The target was YhbY, a ribosome assembly RNA-binding protein from Betaproteobacteria, and the binder was a nanobody of 118 residues.

Target sequence: MKITLSPIERQALKARAHPLSPLVIIGDNGLSASVIREIDRTLKAHELIKIRANTDDREQRIAWMAELCDALAAAPVQQIGKTLVIWRENPEKVKERAKAARPPQKPRERRLTKHQEEMRATGQMKAKAQTKPRSKAR

Starting nanobody: QVQLVESGGGLVQAGGSLRLSCAASGSTFSDYVMGWYRQAPGKQRDFLAVIYLRGTTLYADSVKGRFTISRDNAKNTAYLQMNSLKVEDTAVYYCAAKSISDPKFDYWGQGTQVTVSS

In silico complex, binder last:
Amino acid sequence: MKITLSPIERQALKARAHPLSPLVIIGDNGLSASVIREIDRTLKAHELIKIRANTDDREQRIAWMAELCDALAAAPVQQIGKTLVIWRENPEKVKERAKAARPPQKPRERRLTKHQEEMRATGQMKAKAQTKPRSKAR
Amino acid sequence: QVQLVESGGGLVQAGGSLRLSCAASGSTFSDYVMGWYRQAPGKQRDFLAVIYLRGTTLYADSVKGRFTISRDNAKNTAYLQMNSLKVEDTAVYYCAAKSISDPKFDYWGQGTQVTVSS
């Protein structure tokens, strides 16, 4: 299953990415297993990241973007020069945003209305559908 | 260790189409990045297309729009659909495989001849 961004979503992510500094560099050793693991950890922490692809070979940078996003199920957001911008939601951070977005309610005799919320029982969070083959997003 | 066998080559007229198949055995096919290359006599092996584990594809500019790489993990097979063939597409076509994070393709088939006549 590939990650597909709508044009509106992509533009919003490009705008959010503009002030970011690169958190990971793909250097002389290329897109190794250790670099992929580092990018995976960085995506988990930040969801939207910049990567510096430190090579003068444009075709190599294109290949690194494609391989990286495919391997990590991340969406390509932007590629300009040696800068790669990628996005991947972290389900735990989605849950935290959902809690923060709820309007505050004054205390009442019951909190039954919280049942409608995206308050998911701890340990009950499910991964997305597991097995579908994914296709590349644009 | 994966073993690759190409098929589907042959003689075709310019403007025609062929579909190449690459059957894989000996390892879990779905863990491999699959690619297609070609080599004309006396020339270096040229990259044509690659398909990654989740279906992301890249193509060489010379074949973009005419060739389509695909994979069927249930059949352990990669394909190259070649349309609008030209005489300059005449070559031996190779299927290749690599593990993710490997910098280059380590597994190669023996090749299948494609000849495009005018």
């Amino acid at each position: 299953m590939k990650i597909t961004l709508s044009p509106i979503e992509r533009q919003a992510l490009k705008a959010r990415a503009h002030p970011l500094s690169p958190l990971v560099i793909i250097g002389d050793n290329g897109l190794s297993a250790s670099v992929i693991r580092e990018i995976d950890r960085t995506l988990k922490a930040h969801e939207l990241i910049k990567i510096r692809a430190n090579t003068d070979d444009r075709e190599q940078r294109i290949a690194w973007m494609a391989e990286l996003c495919d391997a990590l199920a991340a969406a390509p957001v932007q590629q300009i020069g040696k800068t790669l911008v990628i996005w991947r939601e972290n389900p735990e951070k989605v849950k935290e945003r959902a809690k923060a977005a709820r309007p505050p309610q004054k205390p009442r005799e019951r909190r039954l209305t919280k049942h409608q919320e995206e308050m998911r029982a701890t340990g009950q969070m499910k991964a997305k559908a597991q097995t579908k083959p994914r296709s590349k997003a644009r | 260790q994966v073993q690759l066998v190409e098929s589907g080559g042959g003689l075709v007229q310019a403007g025609g189409s062929l579909r190449l198949s690459c059957a894989a055995s000996g390892s879990t096919f779905s863990d491999y990045v699959m690619g297609w290359y070609r080599q004309a006599p006396g020339k270096q092996r040229d990259f044509l297309a690659v398909i990654y584990l989740r279906g992301t594809t890249l193509y060489a500019d010379s074949v973009k729009g005419r060739f389509t790489i695909s994979r069927d993990n249930a059949k352990n097979t990669a394909y190259l659909q070649m349309n609008s063939l030209k005489v300059e597409d005449t070559a031996v076509y190779y299927c290749a495989a690599k593990s993710i994070s490997d910098p280059k393709f380590d597994y190669w088939g023996q090749g299948t001849q494609v000849t495009v006549s005018s």

The site lay mainly along one target helix, where nonpolar Ile62, Ala63, Ala66 and Ala71 sat beside acidic Glu67 and Asp70, with Ser32 and Ala73 in nearby loops. The starting nanobody met it with CDR2 and CDR3. Numbering runs sequentially along each chain and follows no antibody scheme. All the structures and outcomes here are a model's predictions, plausible but untested by experiment.

The first mutant combined two replacements in the binder's CDR2, Leu53→Glu and Leu58→Gly. Leu53 had hydrogen-bonded through its backbone to the target's Asp70, while Leu58 had rested against Ile62, Ala63 and Ala66. The pair ranked far worse than the starting design, and no reliable pose emerged. A carboxylate near Asp70 and the loss of a hydrophobic side chain could each have been costly, but their effects could not be separated.

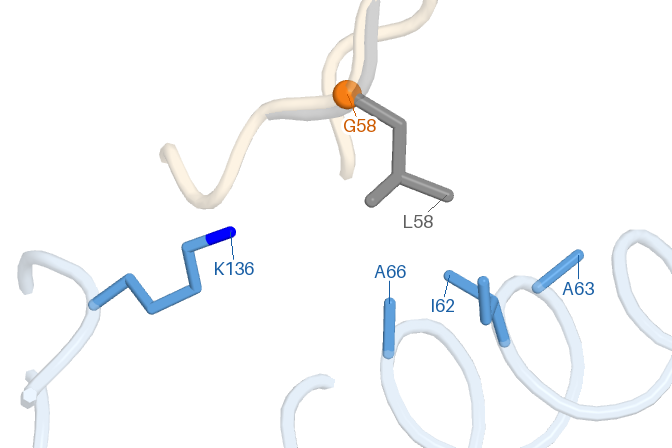
Leu58→Gly overlaid on the earlier pose near target Ile62, Ala63 and Ala66, with the old side chain gray, the new one orange and the target's residues blue. The close-ups each come from a single predicted structure, whose polar contacts are dashed; the text counts only contacts that most of the models share.

Leu53→Phe changed only the residue whose backbone bonded to Asp70. Predicted affinity fell steeply, and the model could not place the nanobody with confidence. Phenylalanine can offer the same backbone bond, so its bulky ring may have disturbed the shape of the loop presenting it.

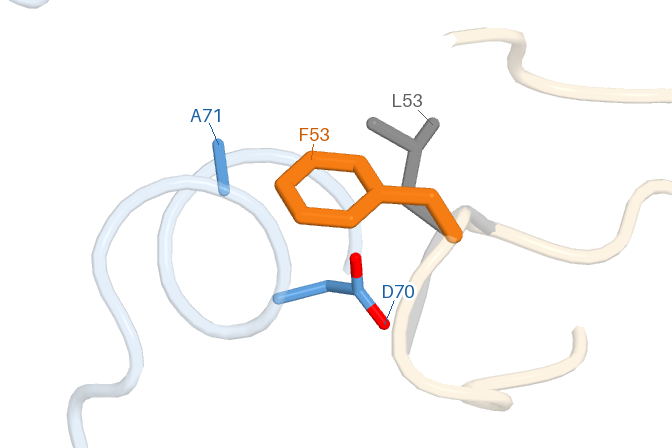
Leu53→Phe beside target Asp70 and Ala71.

Next came Leu58→Arg in CDR2 with Ile100→Pro in CDR3, replacing the binder's contacts with the Ile62, Ala63 and Ala66 patch and with Ala71, respectively. This mutant scored far below the start and had no dependable pose. Arginine would bring charge to a nonpolar surface and proline would constrain the CDR3 backbone; either might have been responsible.

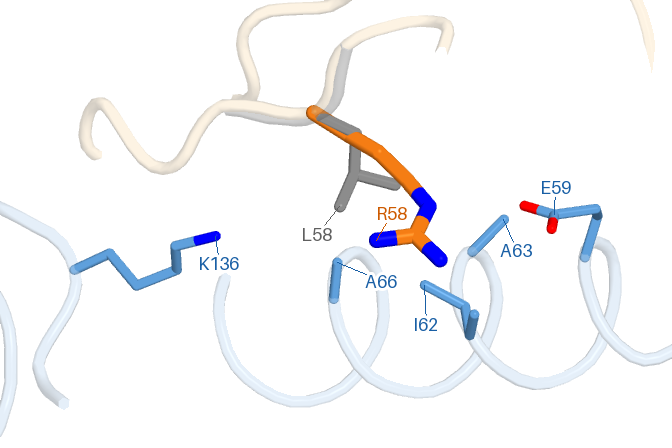
Leu58→Arg overlaid on the earlier pose near target Glu59, Ile62, Ala63 and Ala66.

Ser101→Asp altered a CDR3 residue that had lain against the target's Ser32 and made a backbone hydrogen bond to Glu67. It was predicted to be harmful. The aspartate only grazed target Leu31 and Ala33, and the bond was gone. A larger, negatively charged side chain probably made it harder for this backbone to approach Glu67.

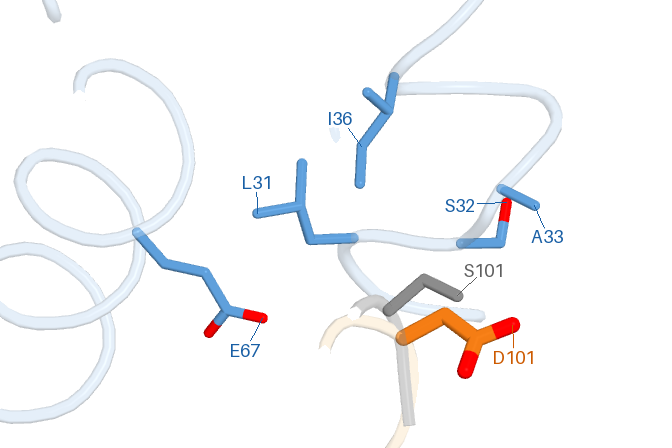
Ser101→Asp among target Leu31, Ser32, Ala33 and Glu67.

Arg54→Asn and Thr56→Ser were tried together in CDR2. Both original residues had hydrogen-bonded to and packed against the target's Asp70, with Arg54 also reaching Ala73 and Thr56 touching Ala66. The mutant ranked far worse, without a trustworthy pose. Shortening both side chains may have loosened the hold around Asp70, though the pair did not show which mattered more.

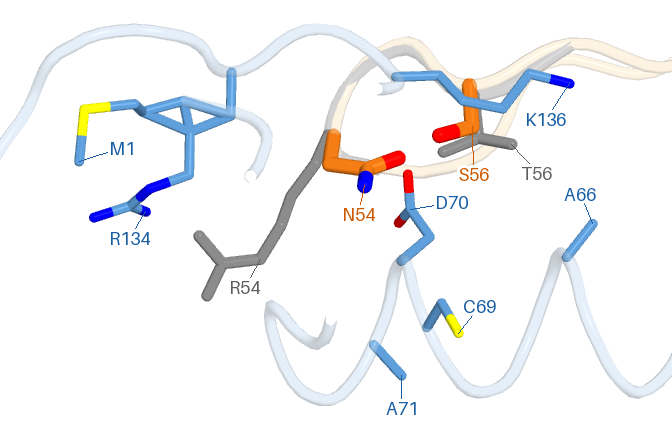
Arg54→Asn and Thr56→Ser overlaid on the earlier pose around target Ala66, Asp70 and Ala71.

Thr56→Arg put a long, basic side chain where the binder's threonine had met Ala66 and Asp70. The predicted harm was large, and the model settled on no clear arrangement. Although arginine can pair with aspartate, it probably could not reproduce threonine's close fit, with a hydroxyl and a methyl held right next to the backbone.

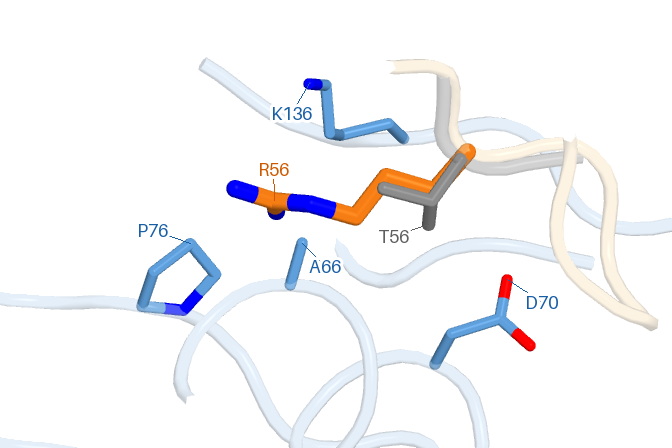
Thr56→Arg overlaid on the earlier pose near target Ala66, Asp70 and Pro76.

Thr57→Asn changed a CDR2 residue that had made no persistent contact with the target. It scored above the starting design and became the current lead, so Asn57 was carried forward. The asparagine made no persistent contact either, leaving the gain unexplained by the interface. An indirect effect on its neighbours, Thr56 and Leu58, was one possibility.

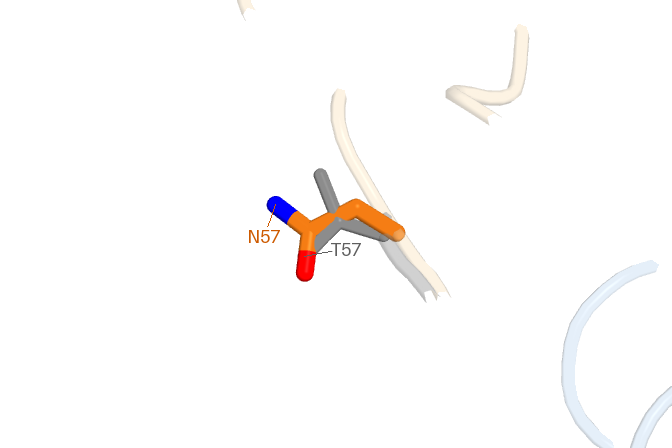
Thr57→Asn, with no target residue close enough to be drawn.

In CDR1, Val33→Ile added one carbon to a side chain that had not consistently reached the target. The mutant ranked far worse than the current lead, and its placement was uncertain. The contacts offered no explanation for so large a response to so small a change.

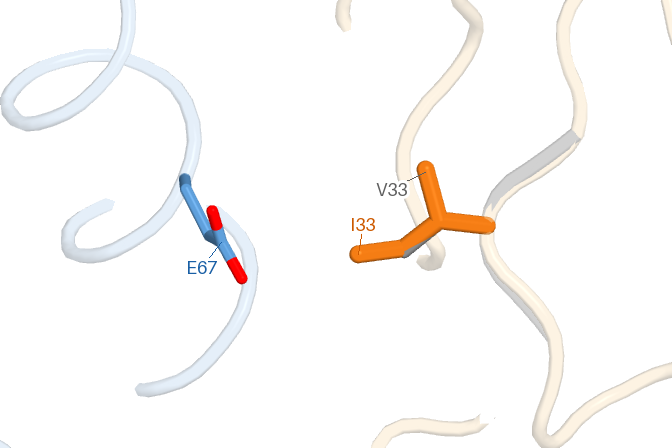
Val33→Ile overlaid on the earlier pose beside target Glu67.

Tyr52→Ile in CDR2 was paired with Ile100→Phe in CDR3. In the current lead, Tyr52 lay across the target's Ala66, Glu67 and Asp70, and Ile100 touched Glu67 and Ala71. Predicted affinity dropped sharply. The nanobody adopted a different pose, with Ile52 against target Val94 and Phe100 against Glu9, Leu13 and Trp87. Losing one ring and adding another may have spoiled the fit to the original helix, though neither replacement could be blamed alone.

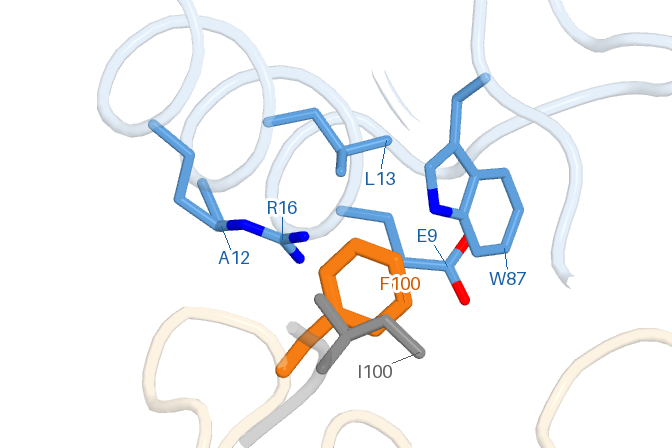
Ile100→Phe near target Glu9, Leu13 and Trp87, with the old binder overlaid on the new pose.

Leu53→His returned to the CDR2 position whose backbone bonded to Asp70. It scored far below the current lead and yielded no convincing pose. A polar ring thus fared as poorly as a nonpolar one, suggesting that leucine's shape helped support the loop.

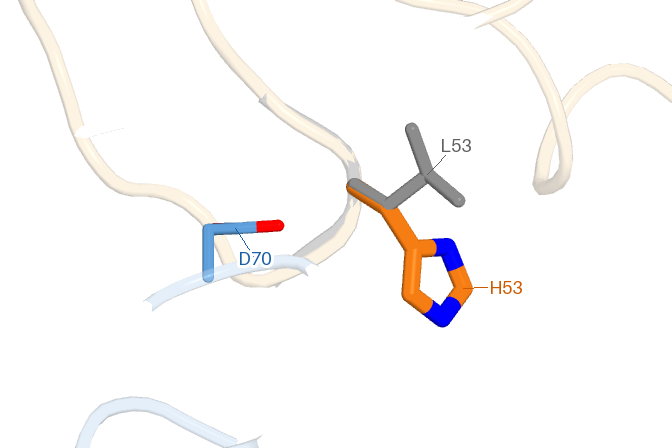
Leu53→His overlaid on the earlier pose beside target Asp70.

Asp102→Gly removed a CDR3 side chain that had no lasting contact with the target. The replacement was predicted to be very harmful. Glycine made no lasting contact either, so any explanation had to be indirect, perhaps a change in the conformations this version of the loop preferred.

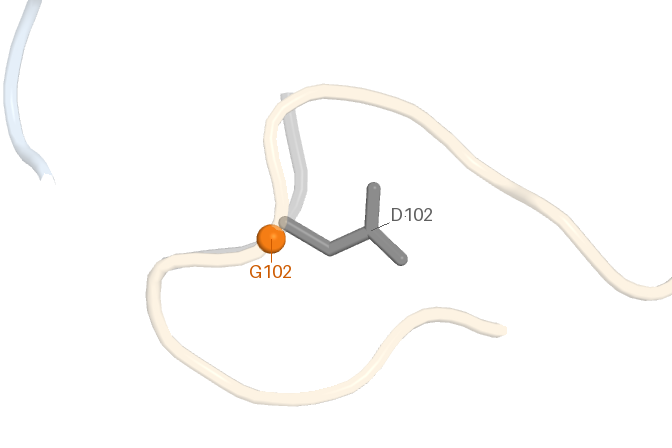
Asp102→Gly, with no target residue close enough to be drawn.

Another CDR2 mutant carried Leu53→Asn and Thr56→Gln, at positions that had both hydrogen-bonded to Asp70, with Thr56 also lying against Ala66. It ranked far worse, and the model found no secure placement. Amides can form hydrogen bonds, but these presumably lacked the shape needed at one or both positions.

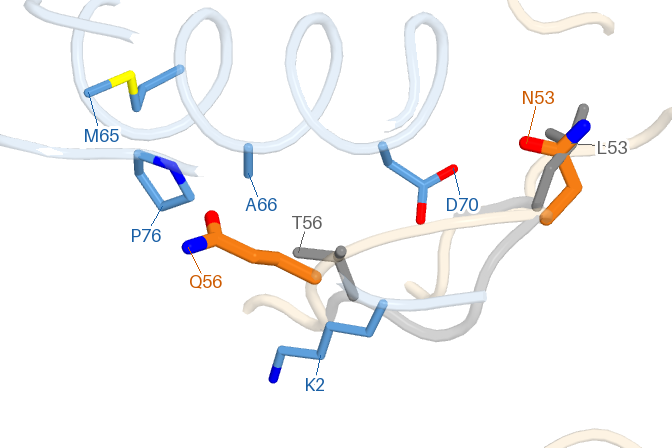
Thr56→Gln and Leu53→Asn overlaid on the earlier pose near target Met65, Ala66 and Asp70.

Ser101→Gly took away the CDR3 side chain that touched target Ser32, at the residue whose backbone bonded to Glu67. Predicted affinity rose, and this mutant, with Asn57 and Gly101, became the current lead. Glycine gave up the Ser32 contact but kept the hydrogen bond. Taken with the aspartate result, this suggested that the backbone did the useful work here and settled more easily against Glu67 without a side chain.

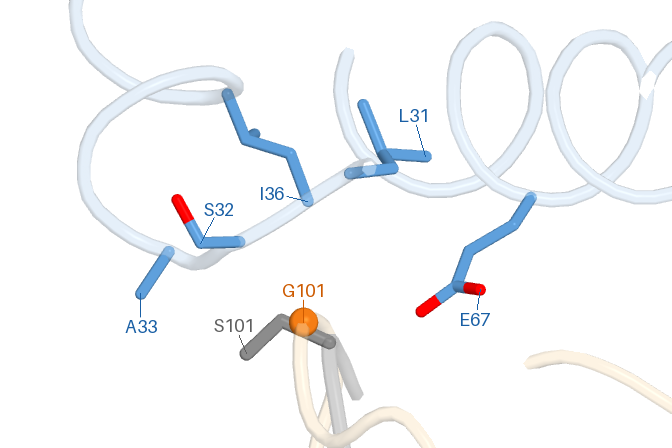
Ser101→Gly among target Leu31, Ser32, Ala33 and Glu67.

Thr56→Ser was then tried alone, removing just a methyl group from the binder residue that met Ala66 and Asp70. The mutant scored far below the current lead. Serine preserved the hydrogen bonds and packing with Asp70 but no longer touched Ala66. The methyl therefore seemed important, filling space against the alanine and perhaps steadying the hydroxyl. A need for threonine's exact shape would also fit the arginine and glutamine mutants.

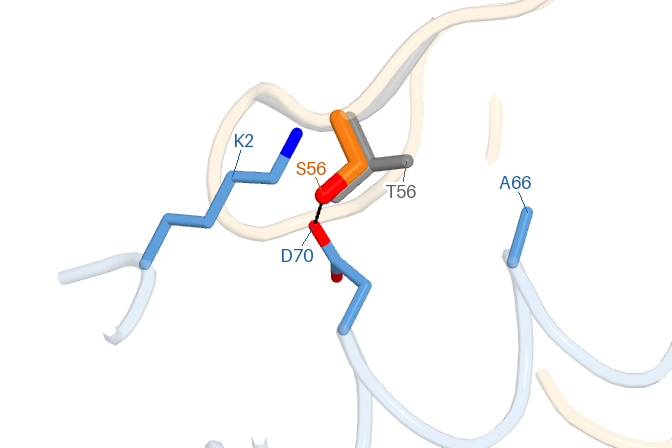
Thr56→Ser beside target Ala66 and Asp70.

Tyr52→Arg exchanged the CDR2 ring covering Ala66, Glu67 and Asp70 for a positive charge. It ranked worse. The pose changed, and Arg52 formed a salt bridge with the target's Glu89 and leaned on Pro91. Both mutants lacking Tyr52 had now bound differently in the model, suggesting that its broad ring helped seat the nanobody on the helix in a way that charge could not.

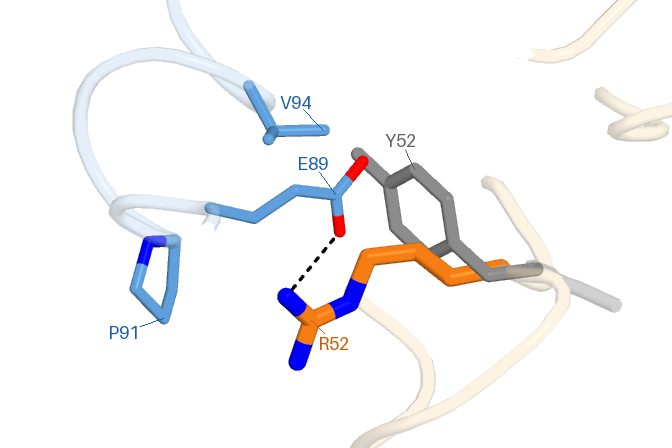
Tyr52→Arg near target Glu89, Pro91 and Val94, with the old binder overlaid on the new pose.

Val33→Ile in CDR1 and Asp102→Gly in CDR3 were now combined, at two positions that had lacked steady contact with the target. The pair was predicted to be helpful, and both were carried into the current lead. Ile33 packed against the target's Glu67, while the binder's Ile100 lost its contact with that residue and Gly102 still made none.

Each replacement had ranked far worse alone, but those mutants still had Ser101. Adjacent glycines at 101 and 102 may have let CDR3 adjust and make room for Ile33. Whether the reversal came from the pairing, from Gly101 or from both remained open.

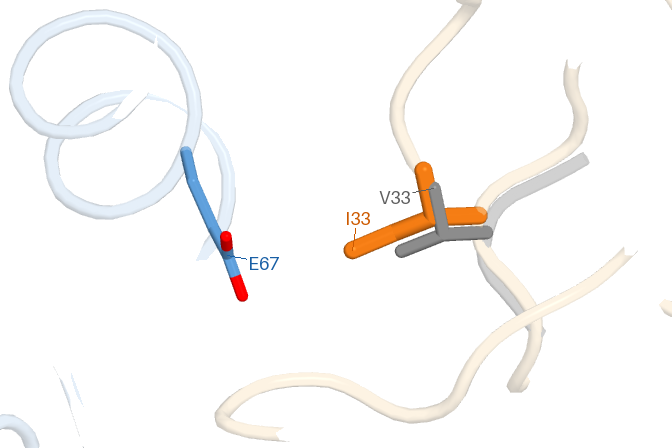
Val33→Ile beside target Glu67.

Arg54→Met replaced a CDR2 residue that had packed against Asp70 and Ala73 and hydrogen-bonded both through its own backbone and to the backbone of Asp70. Predicted affinity fell a long way. Methionine retained its own backbone bond and its packing with Asp70, but lost the bond to that residue's backbone and the contact with Ala73. The pose shifted: binder Thr56 left Ala66 and Leu58 left Ile62 and Ala63, while Ile100 picked up target Ile36 and Glu67. Arginine's long reach and polar tip probably anchored CDR2, a combination that neither methionine nor asparagine could supply.

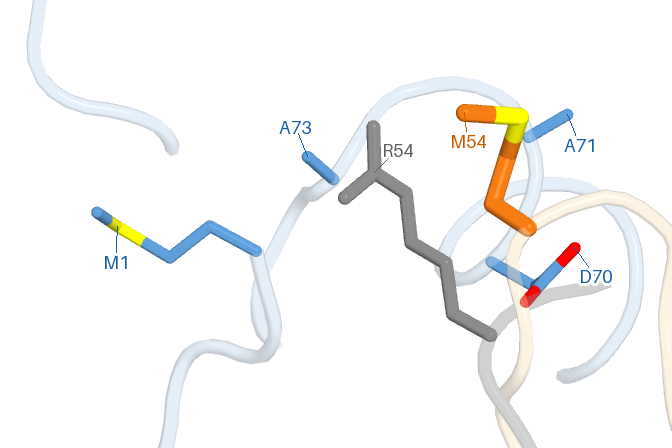
Arg54→Met near target Met1, Asp70, Ala71 and Ala73.

The best design overall carried Val33→Ile, Thr57→Asn, Ser101→Gly and Asp102→Gly. It ranked far better than the start, and its interface was modelled with confidence.

Final nanobody: QVQLVESGGGLVQAGGSLRLSCAASGSTFSDYIMGWYRQAPGKQRDFLAVIYLRGTNLYADSVKGRFTISRDNAKNTAYLQMNSLKVEDTAVYYCAAKSIGGPKFDYWGQGTQVTVSS

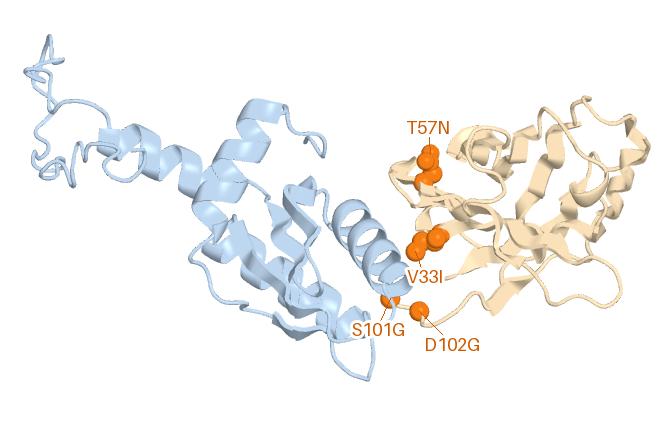
The whole final complex, with the target pale blue, the binder pale orange and the side chains that differ from the start as orange spheres.

The predictions favored a binder whose CDR2 wrapped the target's Asp70 in backbone hydrogen bonds from residues 53 to 56. That loop did best with an aromatic tyrosine at 52, leucine at 53, arginine at 54 and threonine at 56, whose methyl appeared to matter against Ala66. Binder Leu58 and Ile100 supplied aliphatic cover for the Ile62, Ala63 and Ala66 patch and for Ala71, although both were changed only in paired mutants. Around the target's Glu67, the preferred arrangement was a backbone bond from Gly101, packing from Ile33 and a salt bridge from Lys98, which, like Gly55, was never varied.

The predictions argued against rings at binder position 53, a longer or shorter side chain at 56, an acid at 101, and arginine at 52 or 56 simply because the site was acidic. They favored leaving the CDR2 contacts intact and adjusting their surroundings, with asparagine at 57, glycine at 101, and Ile33 and Gly102 adopted together on that background.